Client: What surface does this nanobody cover on trehalose 6-phosphate phosphatase from Dermatophilus congolensis?

Target: MTTLTPHTTALLARAAGAAHLIVASDFDGTLAPFHDDPMAVRPLAGTIEALQHLARLPHTTSALVSGRDLATLAHLTDNPHNITLIASHGAQSNNPRIADAAPLTDTQQATLAHLNHLAHTLKQRYPGITIENKSAAVVIHVRQLPPQQRQEAIDAAITTIRTHTNLEPLLGKNVVETAVLHATKGSALTTLATLTHPQPTLVYFGDDLTDETVFETFHDPQTSFMFKVGDGPTAATTRLPDPHYVHAALTCLTHLRTQHTQHT

Starting nanobody: EVQLVESGGGLVQPGGSLRLSCAASGGDAGLYRVGWFRQAPGKEREFVAAIELRLRIRAYADSVKGRFTISADNSKNTAYLQMNSLKPEDTAVYYCAKKKDKWIEDWGQGTLVTVSS

Consultant: It covers a cluster of aspartates, a neighbouring loop with a phenylalanine, and leucine-bearing patches on a strand and a helix. The structures, and each verdict that binding rises, falls or holds, are computed rather than measured. Numbering is sequential along each chain, with no antibody scheme.

Client: What does Y32I do? The binder's Tyr32, in CDR1, lies against target Gly172 and hydrogen-bonds to its backbone.

Consultant: The swap is predicted to be advantageous, so this mutant becomes the incumbent, the design that further swaps build on. Ile32 only grazes target Leu171, but binder Arg33 gains contact with target Leu209, and framework Asn74 meets target Leu170 and hydrogen-bonds to the Leu171 backbone. A smaller side chain may let these other residues settle closer.

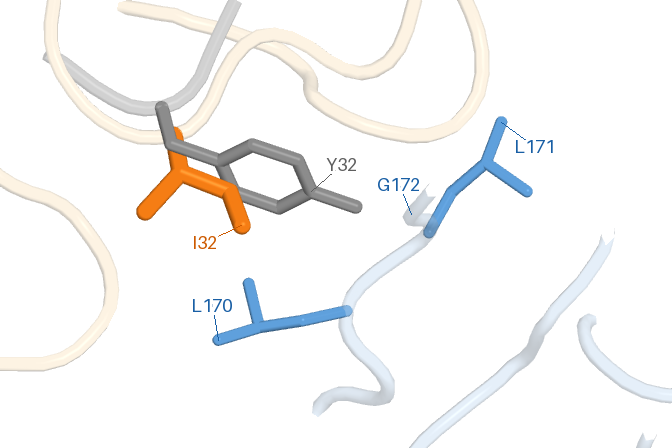
Y32I beside target Leu170, Leu171 and Gly172, with the old side chain gray, the new one orange and target residues blue. Each close-up shows one of several predicted models, with close polar atoms joined by dashes; the discussion ignores those that don't recur across predictions.

Client: And L55A/R58A in CDR2? Leu55 rests on target His89, Thr184 and Thr210, while Arg58 brushes Leu209.

Consultant: This pair is also predicted to be advantageous and is carried forward. Ala55 lightly touches target Thr184 and Thr213, and Ala58 still brushes Leu209. Binder Ala29, Glu52 and Ile57 gain contacts with target Gly172, Thr210 and Glu212, respectively. Trimming may help the loop fit, though neither swap can be credited alone.

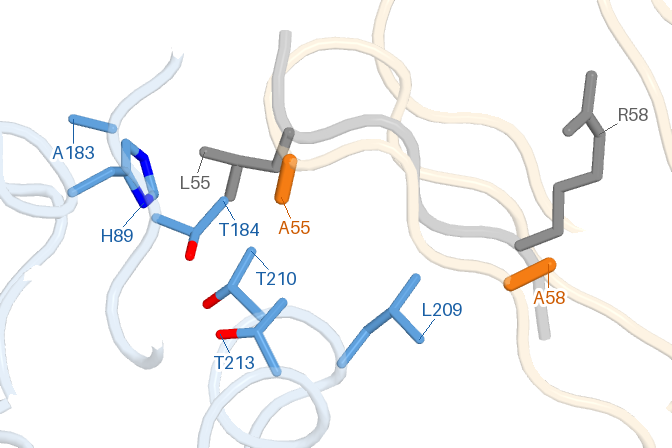
L55A/R58A with target His89, Thr184, Leu209, Thr210 and Thr213.

Client: What about D28H/R54D? Binder Asp28, in CDR1, contacts target Lys173. Arg54, in CDR2, lies on target Leu170 and forms a salt bridge with Glu177.

Consultant: It is predicted to be severely damaging, and the incumbent stays. The mutant cannot be placed reliably on the target. An aspartate facing target Glu177 could turn attraction into repulsion, but D28H may contribute too.

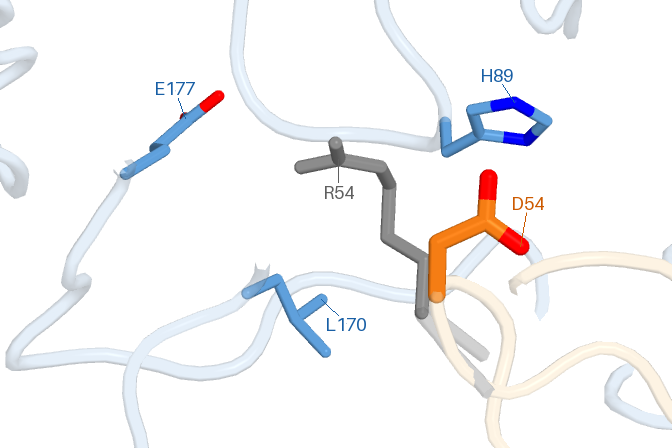
R54D laid onto the earlier design's pose, near target His89, Leu170 and Glu177.

Client: How does I32K fare, given Ile32's light contact with target Leu171?

Consultant: Lysine is predicted to be highly damaging and is not kept. No dependable pose emerges. One possibility is that a long, charged side chain sits poorly beside the target's strand leucines.

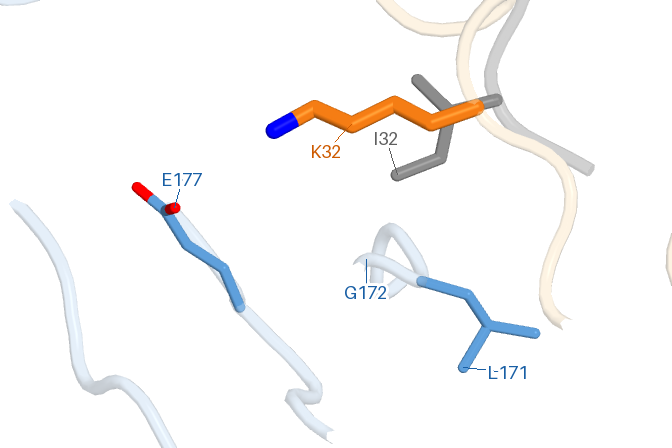
I32K with target Leu171, Gly172 and Glu177.

Client: And L53F/R56F in CDR2? Leu53 grazes target Leu170, and Arg56 lies against target His182 and hydrogen-bonds to it.

Consultant: Together they are predicted to be strongly damaging, so the incumbent holds. The binding geometry is uncertain. A phenylalanine side chain cannot hydrogen-bond as arginine does, and either ring might crowd the loop.

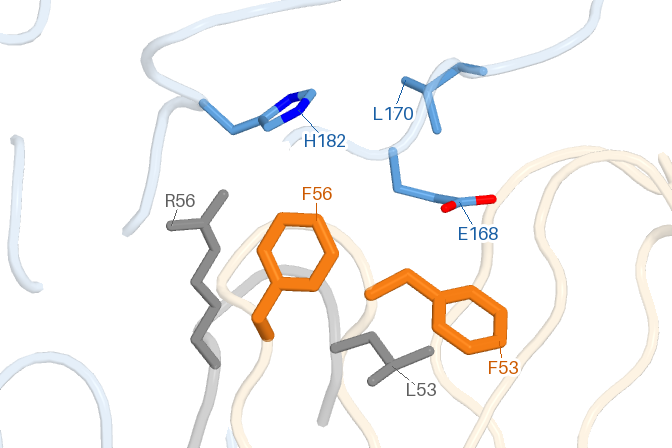
L53F/R56F with target Glu168, Leu170 and His182.

Client: In CDR3, Trp103 nestles against target Asp28, Phe34 and Pro38 and hydrogen-bonds to the His35 backbone. What happens with W103D?

Consultant: That swap is predicted to be very damaging and is dropped. There is no trustworthy pose to inspect, but aspartate probably forfeits the ring's broad packing while bringing negative charge to an acidic region.

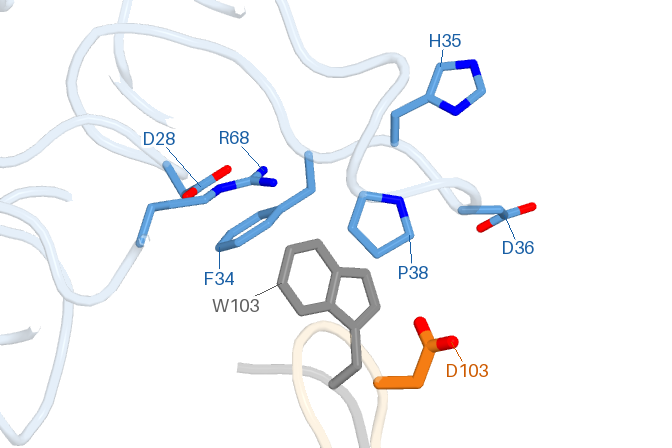
W103D laid onto the earlier design's pose, among target Asp28, Phe34, His35 and Pro38.

Client: What of D28W/R54L? Again, binder Asp28 touches target Lys173, and binder Arg54 engages target Leu170 and Glu177.

Consultant: This mutant is predicted to be severely damaging, leaving the incumbent in place. Its position on the target is unresolved. Leucine cannot form arginine's salt bridge, and tryptophan may be too bulky. Both mutants at these positions change the two together, so either loss could be responsible.

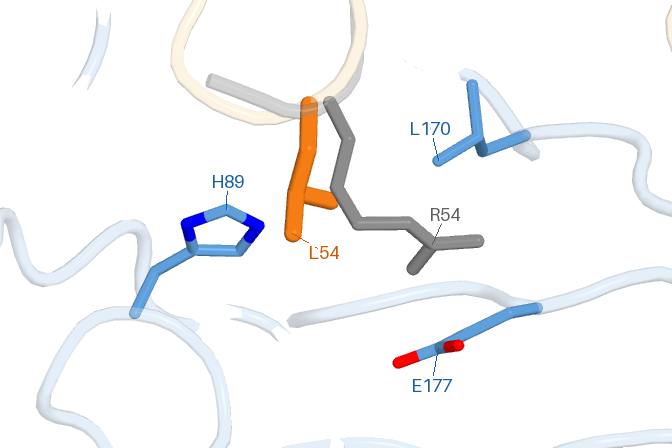
R54L with target His89, Leu170 and Glu177.

Client: And K102H? Lys102, in CDR3, forms salt bridges with target Asp26 and Asp207, hydrogen-bonds to the Asp28 backbone, and lies against Asp28, Phe34 and Asp208.

Consultant: Histidine is predicted to be damaging, so lysine stays. His102 keeps the packing and hydrogen-bonds to target Asp208, but the salt bridges and backbone bond disappear, as does binder Ala29's contact with target Gly172. A shorter, mostly neutral side chain likely serves the aspartate cluster less well.

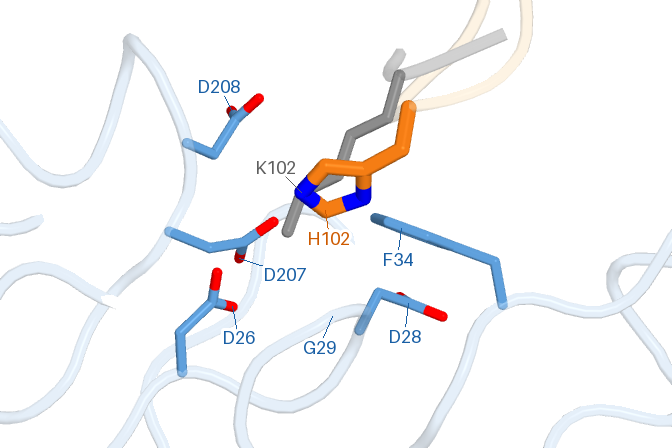
K102H among target Asp26, Asp28, Phe34, Asp207 and Asp208.

Client: How about E52D/K100E? Glu52, in CDR2, rests on target Thr210, while Lys100, in CDR3, has no consistent partner.

Consultant: The combination is predicted to be advantageous and becomes the incumbent. Asp52 stays on target Thr210, and Glu100 just reaches target Lys173. Binder Ile32 and Arg54 gain contacts with target Leu170 and His89, respectively, although binder Ala29 leaves target Gly172 and binder Asp101 nears the like-charged target Asp28. The charge reversal may suit Lys173, or the shorter Asp52 may fit better.

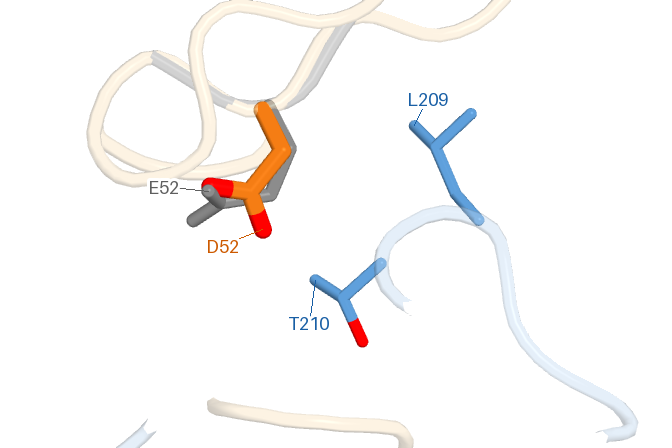
E52D beside target Leu209 and Thr210.

Client: What does E100L/D101S do? Glu100 skims target Lys173, and Asp101 sits near the negative charge of target Asp28.

Consultant: It is predicted to be highly damaging and is set aside. No reliable pose results. Removing a repulsion might be expected to help, so the contacts explain this poorly. Perhaps one or both acids support CDR3's shape.

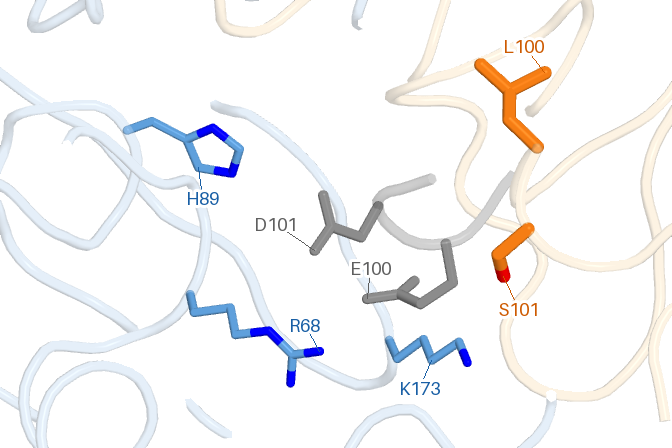
E100L/D101S laid onto the earlier design's pose, with target Arg68, His89 and Lys173.

Client: And G30S/A50G? Gly30, in CDR1, grazes target Leu171 and Gly172, and Ala50, in CDR2, grazes target Leu209.

Consultant: These swaps are predicted to be tolerated, with essentially no change, so the incumbent remains. Ser30 settles against target Gly172 and Gly50 still grazes Leu209, while framework Ser75 loses contact with target Ile158. The gain and loss may cancel.

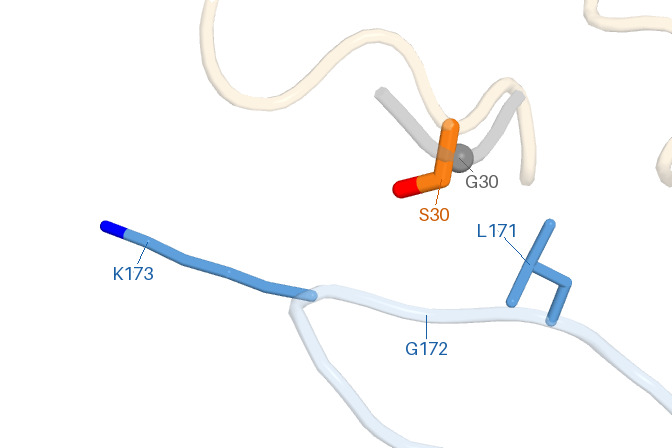
G30S with target Leu171, Gly172 and Lys173.

Client: What about G30S/I57V? Gly30 has those same light contacts, and Ile57, in CDR2, lies across target Leu209, Glu212 and Thr213.

Consultant: This pairing is predicted to be strongly damaging and is not adopted. The nanobody shifts, with Ser30 on target Gly172 and Val57 on target Leu209, Thr210 and Thr213. Binder Lys99 gains a salt bridge to target Asp208, and binder Asp101 moves away from target Asp28, but binder Arg33 and Ser75 lose target Leu209 and Ile158, respectively. Since G30S is tolerated alongside A50G, the likelier cause is valine filling the helical patch less well.

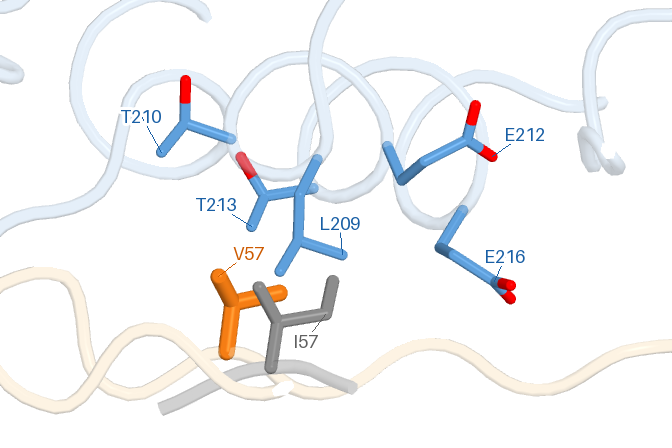
I57V against target Leu209, Thr210, Glu212 and Thr213.

Client: And I32Y/A58R? Ile32 now rests on target Leu170, and Ala58 brushes target Leu209.

Consultant: Restoring these starting residues is predicted to be very damaging, and the incumbent stands. The mutant has no credible placement. The starting design accommodates both, so their bulk may conflict with the swaps made since.

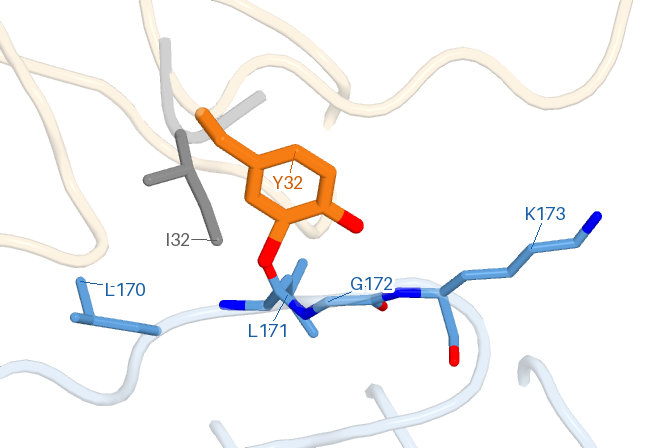
I32Y beside target Leu170, Leu171, Gly172 and Lys173.

Client: What does A50G do alone, given Ala50's slight contact with target Leu209?

Consultant: It is predicted to be tolerated, about level with the incumbent, and is not carried forward. Gly50 keeps that slight contact, and binder Trp103 gains one with target Arg68. The alanine's methyl group seems to matter little.

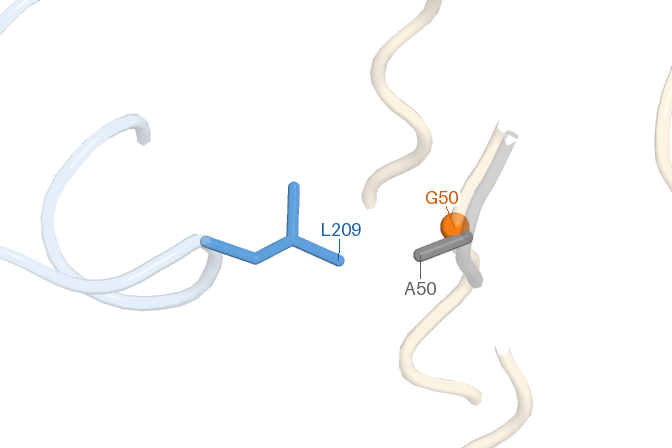
A50G near target Leu209.

Client: Which design is best overall?

Consultant: The incumbent carrying Y32I/E52D/L55A/R58A/K100E. It is predicted to be far better than the start, with moderate confidence in its modelled interface.

Its sequence: EVQLVESGGGLVQPGGSLRLSCAASGGDAGLIRVGWFRQAPGKEREFVAAIDLRARIAAYADSVKGRFTISADNSKNTAYLQMNSLKPEDTAVYYCAKKEDKWIEDWGQGTLVTVSS

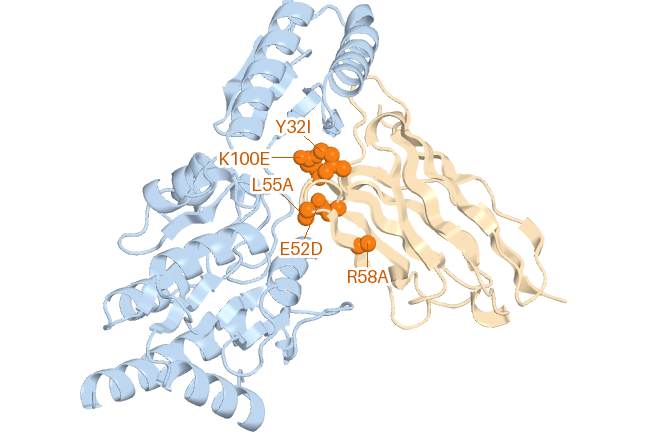
The whole final complex, with the target pale blue, the binder pale orange and side chains that differ from the start as orange spheres.

Client: So what does this target want from a binder?

Consultant: The predictions favor a long, positive side chain at binder position 102 for target Asp26 and Asp207, and a large aromatic at 103 for target Phe34, Pro38 and Val41. Binder Arg33 pairs with target Asp208, and framework Asn74 holds the strand. Paired swaps suggest, less firmly, keeping Ile57 on the helical patch, Arg56 on target His182, Arg54 by target Leu170, and acids at binder positions 28, 52, 100 and 101.

They also favor a compact hydrophobic residue at 32 and, as a pair, alanines at 55 and 58, while 30 and 50 accept small changes. They argue against lysine or tyrosine at 32, phenylalanines at 53 and 56 together, and giving up Lys102 or Trp103.